User: The target is carbon monoxide dehydrogenase subunit G from Sphingosinicella.

Target sequence: MTGGHSIACSGKVRVAADADTVWGLIGDLRSMAIMEGVVERLEVDGDGEGAIRRLFLPGGAVVTEAIVRYNRAARSYTYRIIARGPLPFDNYVGTASVTPDGDACVLTWEARADPLIEPADVRAAIQANIDHVLRVVSARFAPGA

Starting minibinder: EEEEEEEFIELYYKAIKLLEDDDFLEFFKDALKNVTKKQKERLYWAFFVLLIEVVDDDDDDDDDDKEKIKYRIREMMKKLYNKLFIKKQ

Predicted starting complex, target first:
């Protein structure tokens, strides 16, 4: 039985580069490009499915993620937060995917979680992170960049 | 209650105002003396959202004011984290 406060966040952006080019960034689990300025340091053990990422937040807080599905052909991966540190939510699952769209592609980021504090505050933080990633990737491949 | 929400809003605005003060860490320590653990946790995440917004801000320039604000937000988050998660161990 789920609590009545599970939340879902998502976002999409069309990126002016082909899917393989954008996947080269998104599928690189060791890249800091999409989290620069927010996460201070990243450590990654392993590759693909089964990899563990440790994200170091301001003040020394550590969030640990496990990659639970990594599909190179589908250009998609799913991760769970297995050690939330100071994050005010449980049972986080996130999915990133890159889908071809002619000469361009669509980057989709989805997340679900169970809030431990006011759901609106949790939704705002998760959505802000998604929007940040979409903006960084979109800007990186914008025409004339 | 609505009184708790009003108290948090006042705390948040006080903390935001301190970002502009060169002695913000000393004043921040005083501001936190009488706040609850719940208010501290909520404040940490409000600053997390603020940090993202500042990082995402349209970059007219790489001016020093933006870098100063990001630094101060991170330092306030560090103070909040130390009071919430390290001492209680």

All structures and outcomes here are computed predictions, and none comes from an experiment.

What happens with the binder swaps Y44->A and F85->V?

Model: The candidate ranks far worse, with no reliable placement on the target. In the parent sequence, Y44 on helix 3 hydrogen bonds to the backbone of target P58, and the loop residue F85 rests against target P86. Alanine cannot supply that side-chain bond and valine has less reach than phenylalanine, so either could matter.

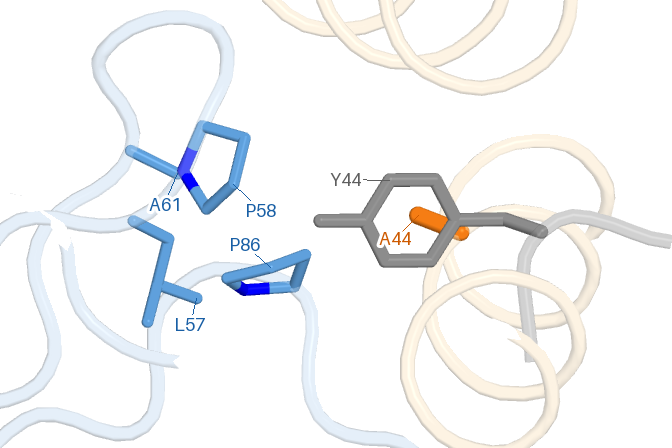
Y44->A near target P58 and P86, with the old side chain gray, the new one orange and target residues blue. Dashes in these pictures mark polar contacts in a single prediction; the description keeps to bonds found in a majority of the models.

User: What about V55->L with R74->Q?

Model: Predicted affinity is essentially unchanged, so the parent sequence stays. On helix 3, L55 keeps valine's contact with target G37 and also reaches target H132. On helix 4, Q74 preserves arginine's hydrogen bond to the target G37 backbone and its packing against target P58. Elsewhere, binder K78 gains target P58 while binder I52 loses target V38, so the changes may cancel.

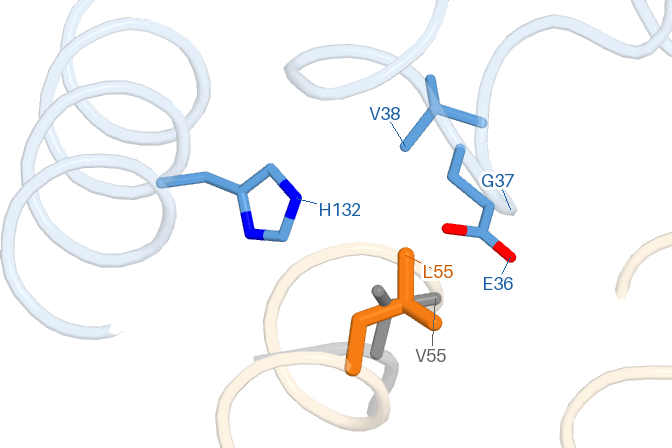
V55->L beside target G37, V38 and H132.

User: How do R42->I and D56->R fare?

Model: The modelled interaction gets much weaker, and no dependable pose emerges. Both sit on helix 3, where R42 forms a salt bridge with target D121, and D56 hydrogen bonds to target H132 beside target R135. Isoleucine cannot form the bridge, and arginine at 56 would bring like charges together.

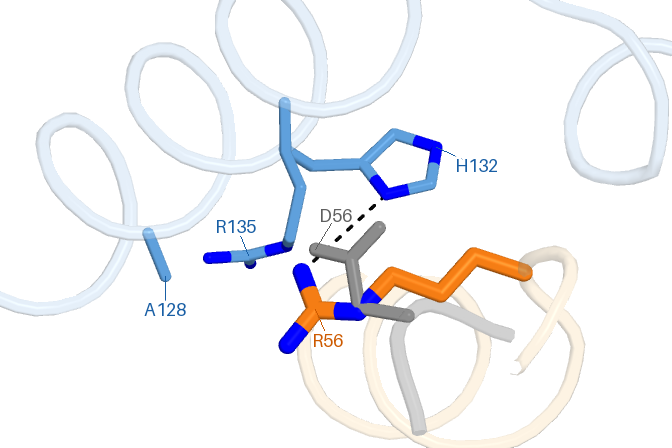
D56->R with target A128, H132 and R135.

User: Suppose the swaps are I16->L, D30->E, W45->I and R74->K.

Model: Predicted affinity decreases sharply, leaving the binder's position uncertain. I16 and D30, on helices 1 and 2, have no stable target contact in the parent sequence. W45 on helix 3 lies against target L87 and P88, and R74 bonds to the target G37 backbone. The swaps are mostly conservative, and these contacts do not identify a cause.

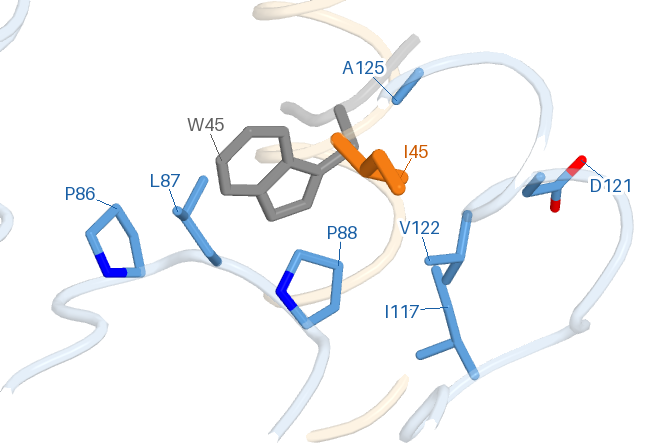
W45->I among target L87, P88, I117 and D121.

User: And R42->I, D56->S and Y81->F?

Model: This ranks far worse, without a trustworthy pose. The swaps remove R42's charge partnership with target D121 and the acidic group near target H132 and R135. Y81, on helix 4 against target G59, G60 and A61, loses only its hydroxyl. The lost charges seem the likelier problem.

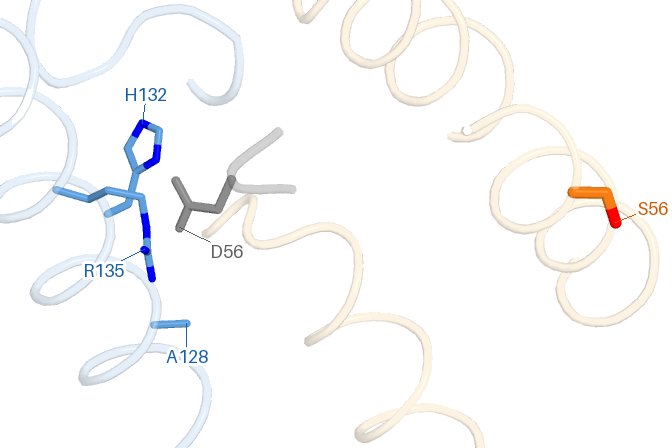
D56->S overlaid on the parent sequence's pose, near target H132 and R135.

User: What if R42->I is paired with R74->Q?

Model: The modelled interaction again gets much weaker, and the binder has no settled placement. Q74 is tolerated alongside L55, where it keeps its bond to target G37. That points to R42->I, presumably because a hydrocarbon side chain offers nothing to the charge of target D121.

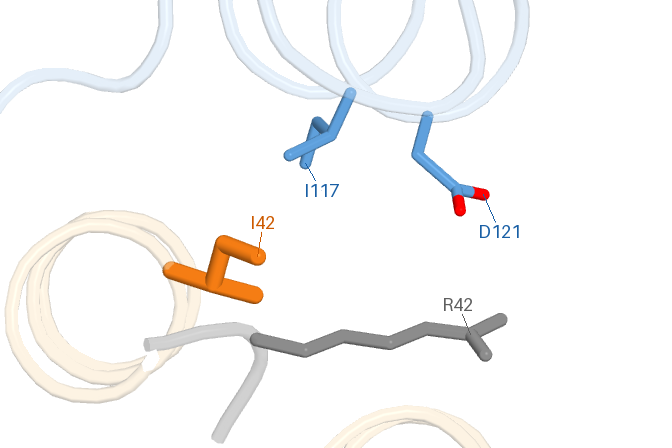
R42->I next to target I117 and D121.

User: How about R42->D, L51->I, R74->F and K78->D?

Model: Predicted affinity decreases steeply, with no credible pose. Aspartate at 42 would face the like charge of target D121, and phenylalanine cannot make R74's hydrogen bond. In the parent sequence, K78 on helix 4 meets target G59, while L51 on helix 3 only grazes target G37 and P58. Repulsion is plausible, but no swap is isolated.

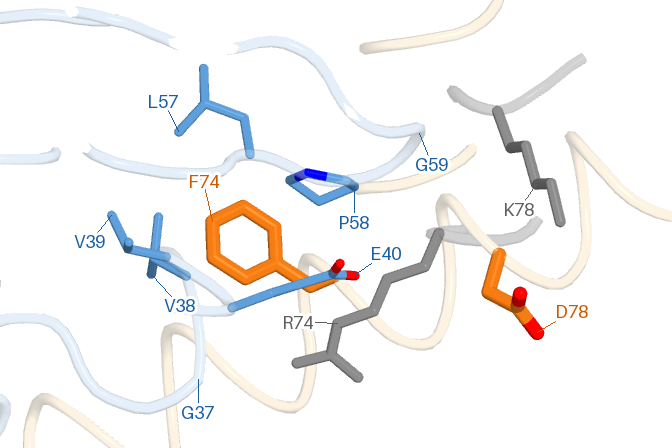
R74->F and K78->D overlaid on the parent sequence's pose, near target G37, E40, P58 and G59.

User: What do K17->P and W45->V do?

Model: The candidate ranks better and becomes the parent sequence. Position 17, on helix 1, has no lasting target contact either way. V45 keeps tryptophan's contact with target P88 but gives up target L87. Binder V49 gains target A128, while binder Y81 loses target G59. A smaller residue at 45 may let helix 3 settle differently, though the similar isoleucine appears in a far worse candidate, and proline could also contribute.

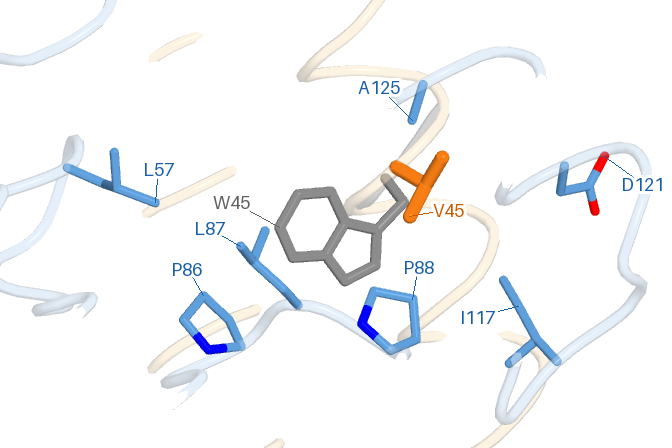
W45->V near target L87, P88 and A125.

User: What follows from F48->I, R74->M and K78->L?

Model: Predicted affinity decreases. F48 on helix 3 packs against target V38, whereas I48 merely brushes target L87. M74 retains target P58 but loses the bond to target G37, and L78 touches target G59 as lysine does. Losing the ring's reach at 48 is one possible explanation, unseparated from the other swaps.

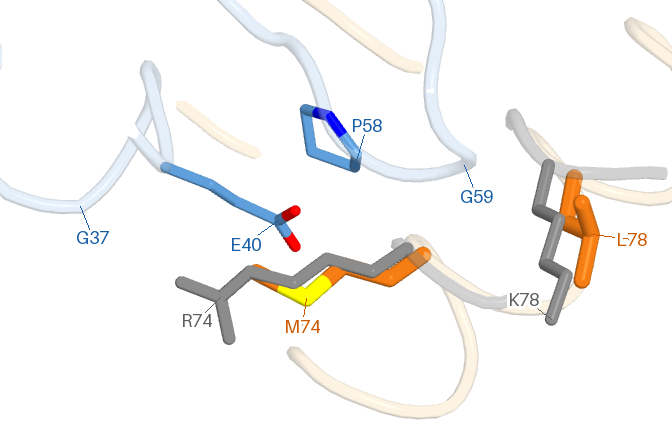
R74->M and K78->L by target G37, P58 and G59.

User: Now R42->Q and D56->E?

Model: They rank far worse, and the pose becomes unreliable. In this parent sequence, R42 lies against target I117 and bridges to target D121, while D56 adds a salt bridge with target R135 to its bond with target H132. Glutamine is polar but uncharged, and glutamate keeps the charge on a longer arm. Either charge at 42 or reach at 56 could be decisive.

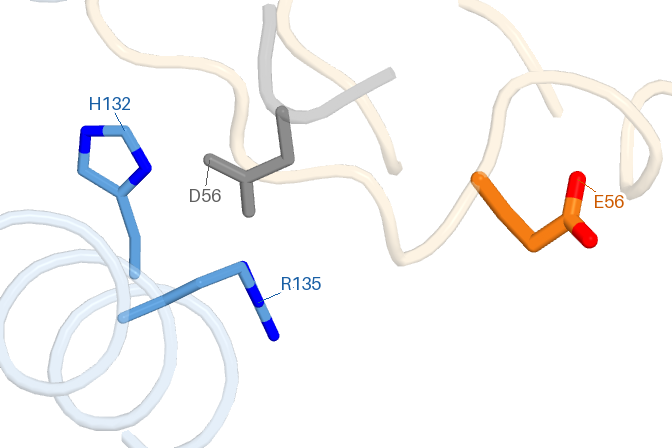
D56->E overlaid on the parent sequence's pose, with target H132 and R135.

User: What about L11->Q, P17->K, E41->R and V45->W?

Model: The modelled interaction gets far weaker, with no convincing placement. This undoes both retained swaps and reverses the charge of E41, which sits on helix 3 against target P88 and I117. Arginine and tryptophan together might crowd that patch. L11 on helix 1 has no steady target contact, though making it polar could disturb the binder's fold.

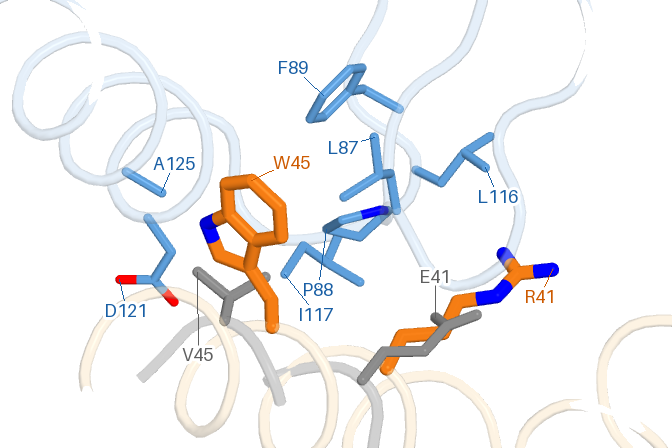
V45->W and E41->R around target L87, P88 and I117.

User: How does the binder respond to K38->R, A46->K and R74->K?

Model: Predicted affinity increases, and all three carry forward. On helix 3, K38 only skims target L116 and I117, but R38 packs against I117 and forms a salt bridge with target E118. A46 has no regular contact, whereas K46 bridges to target D121. K74 keeps target P58 without the bond to target G37. Better pairing with the acidic patch probably outweighs that loss.

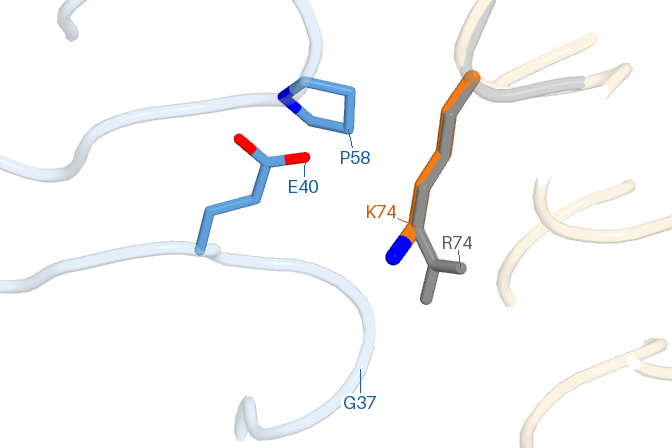
R74->K near target G37, E40 and P58.

User: And R42->P with D56->F?

Model: That candidate ranks far worse and has no dependable pose. R42 in the parent sequence touches target I117 and E118 and bridges to target D121. Proline removes the charge and may distort helix 3, while phenylalanine cannot reproduce D56's polar links to target H132 and R135.

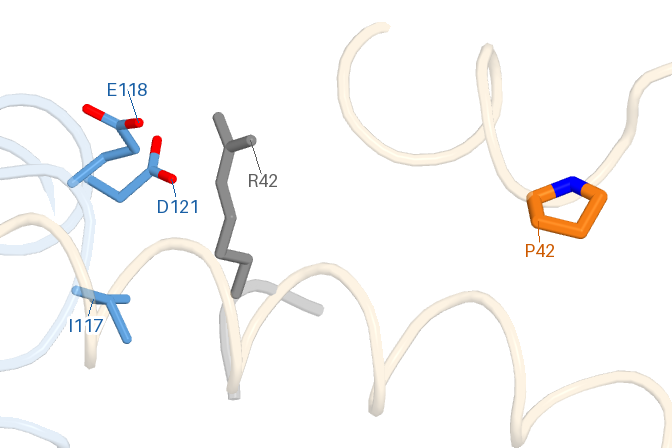
R42->P overlaid on the parent sequence's pose, beside target I117, E118 and D121.

User: What happens with V49->M and Y81->M?

Model: Predicted affinity decreases greatly, although a pose remains. On helix 3, position 49 shifts from target A125 and A128 to target A124 and A125. M81 keeps tyrosine's contacts with target A61 and P86 and adds target G59. Binder Y44 regains its bond to target P58, but binder E41 loses target P88 and I117. The longer residue at 49 may displace the helix, though the contacts hardly explain so large a drop.

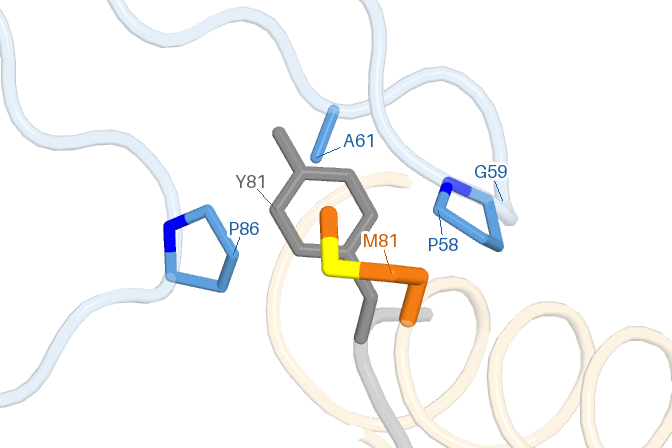
Y81->M with target G59, A61 and P86.

User: What about F24->Q, R38->K, K74->E and Y81->K?

Model: The modelled interaction gets much weaker, and the placement is uncertain. F24 on helix 2 has no steady target contact. The other swaps replace the arginine paired with target E118, reverse a charge beside target P58, and remove the ring against target A61 and P86. E74 might be repelled by nearby target E40, but the cause is unresolved.

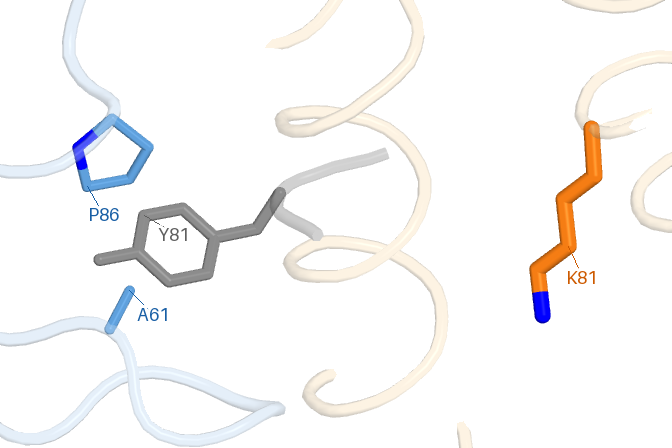
Y81->K overlaid on the parent sequence's pose, near target A61 and P86.

User: And Y81->K with E41->Q?

Model: This ranks better, giving a new parent sequence. Q41 keeps glutamate's contacts with target P88 and I117, while shedding a negative charge near the acidic patch. K81 retains target A61 and P86, adds target G60 and hydrogen bonds to the target G59 backbone, which suits a flexible chain with a donor at its tip. Binder L51 also gains target P58, and binder K74 bridges to target E40. Either swap could account for the gain.

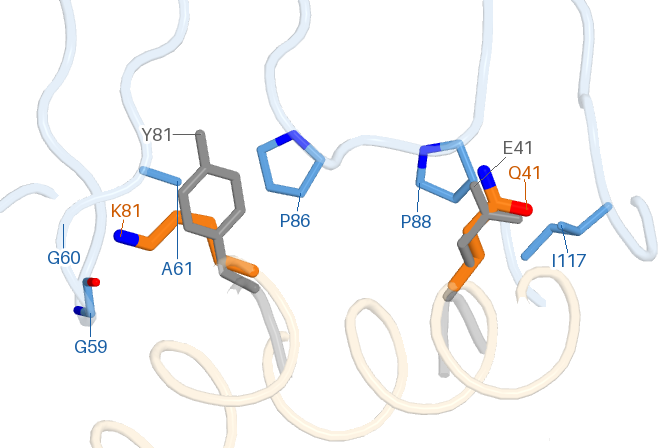
Y81->K and E41->Q with target G59, A61, P86, P88 and I117.

User: How do R42->M and K46->H turn out?

Model: Predicted affinity decreases sharply, and no reliable pose is found. R42 and K46 both form salt bridges with target D121. Methionine is neutral and histidine mostly so, which probably leaves that aspartate without a good partner.

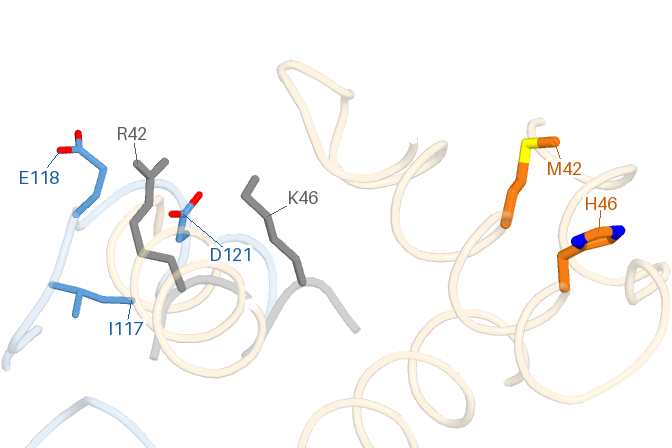
R42->M and K46->H overlaid on the parent sequence's pose, by target I117, E118 and D121.

User: What about D23->K, F24->N, K29->D and F85->K?

Model: The modelled interaction gets stronger, and all four are kept. Positions 23, 24 and 29 on helix 2 make no stable target contact before or after. F85 lies against target G85 and P86, whereas K85 has no lasting partner. The contacts do not explain the gain, which might arise within the binder itself.

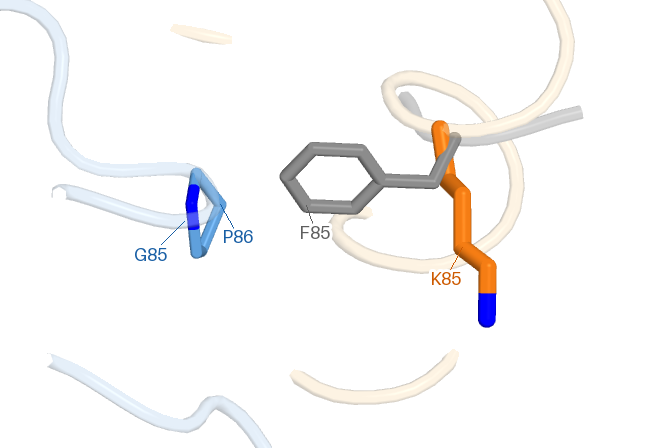
F85->K near target G85 and P86.

User: And L32->I with K74->A?

Model: The candidate ranks better and replaces the parent sequence. Position 32 on helix 2 has no steady target contact with either residue. A74 still touches target P58 but loses lysine's salt bridge with target E40. That bridge appears dispensable, though the reason for the improvement is unclear.

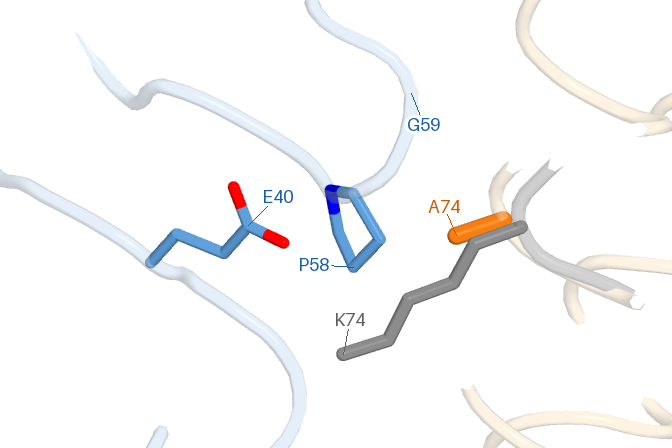
K74->A beside target E40, P58 and G59.

User: Which design is best overall, and what does this target want?

Model: The candidate carrying L32->I and K74->A is best. It ranks far better than the start, and its interface is predicted with confidence.

Its sequence is: EEEEEEEFIELYYKAIPLLEDDKNLEFFDDAIKNVTKRQKQRLYVKFFVLLIEVVDDDDDDDDDDKEKIKYRIAEMMKKLKNKLKIKKQ

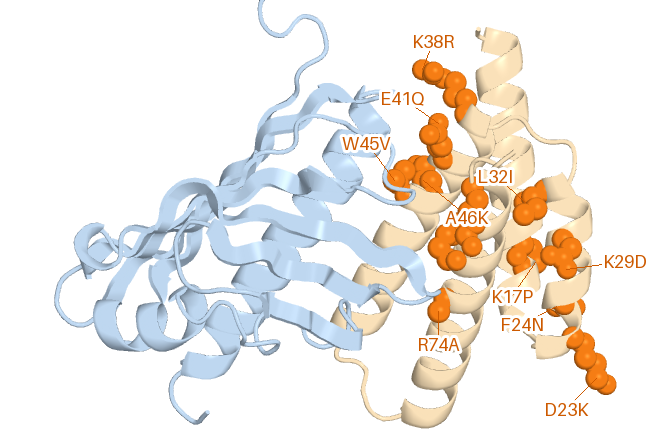
The final complex, with the target pale blue, the binder pale orange and side chains that differ from the start as orange spheres.

The predictions favor an interface carried by binder helix 3, with positive residues at one end: R38, R42 and K46 pair with target E118 and D121. R42 has the strongest support, since every candidate replacing it ranks far worse, though always alongside other swaps. At the other end, binder D56 meets target H132 and R135, and binder D58 also bridges to R135. D56 only ever changes together with R42, so its own importance is uncertain.

Between these ends, the favored side chains are largely nonpolar. Compact V45 and V49 sit against target P88, A125 and A128, aromatic F48 reaches target V38, and I52 meets target N129 and H132. Binder Y44, L51 and V55 touch target P86, P58 and G37 respectively, while neutral Q41 lies against target P88 and I117. On helix 4, alanine suffices at 74, and K78 and K81 lie along target G59 to A61.

The predictions argue mainly against removing or reversing the positive charge facing target D121. More tentatively, they disfavor a longer side chain at binder position 49, losing the ring at 48, and an acidic residue at 74.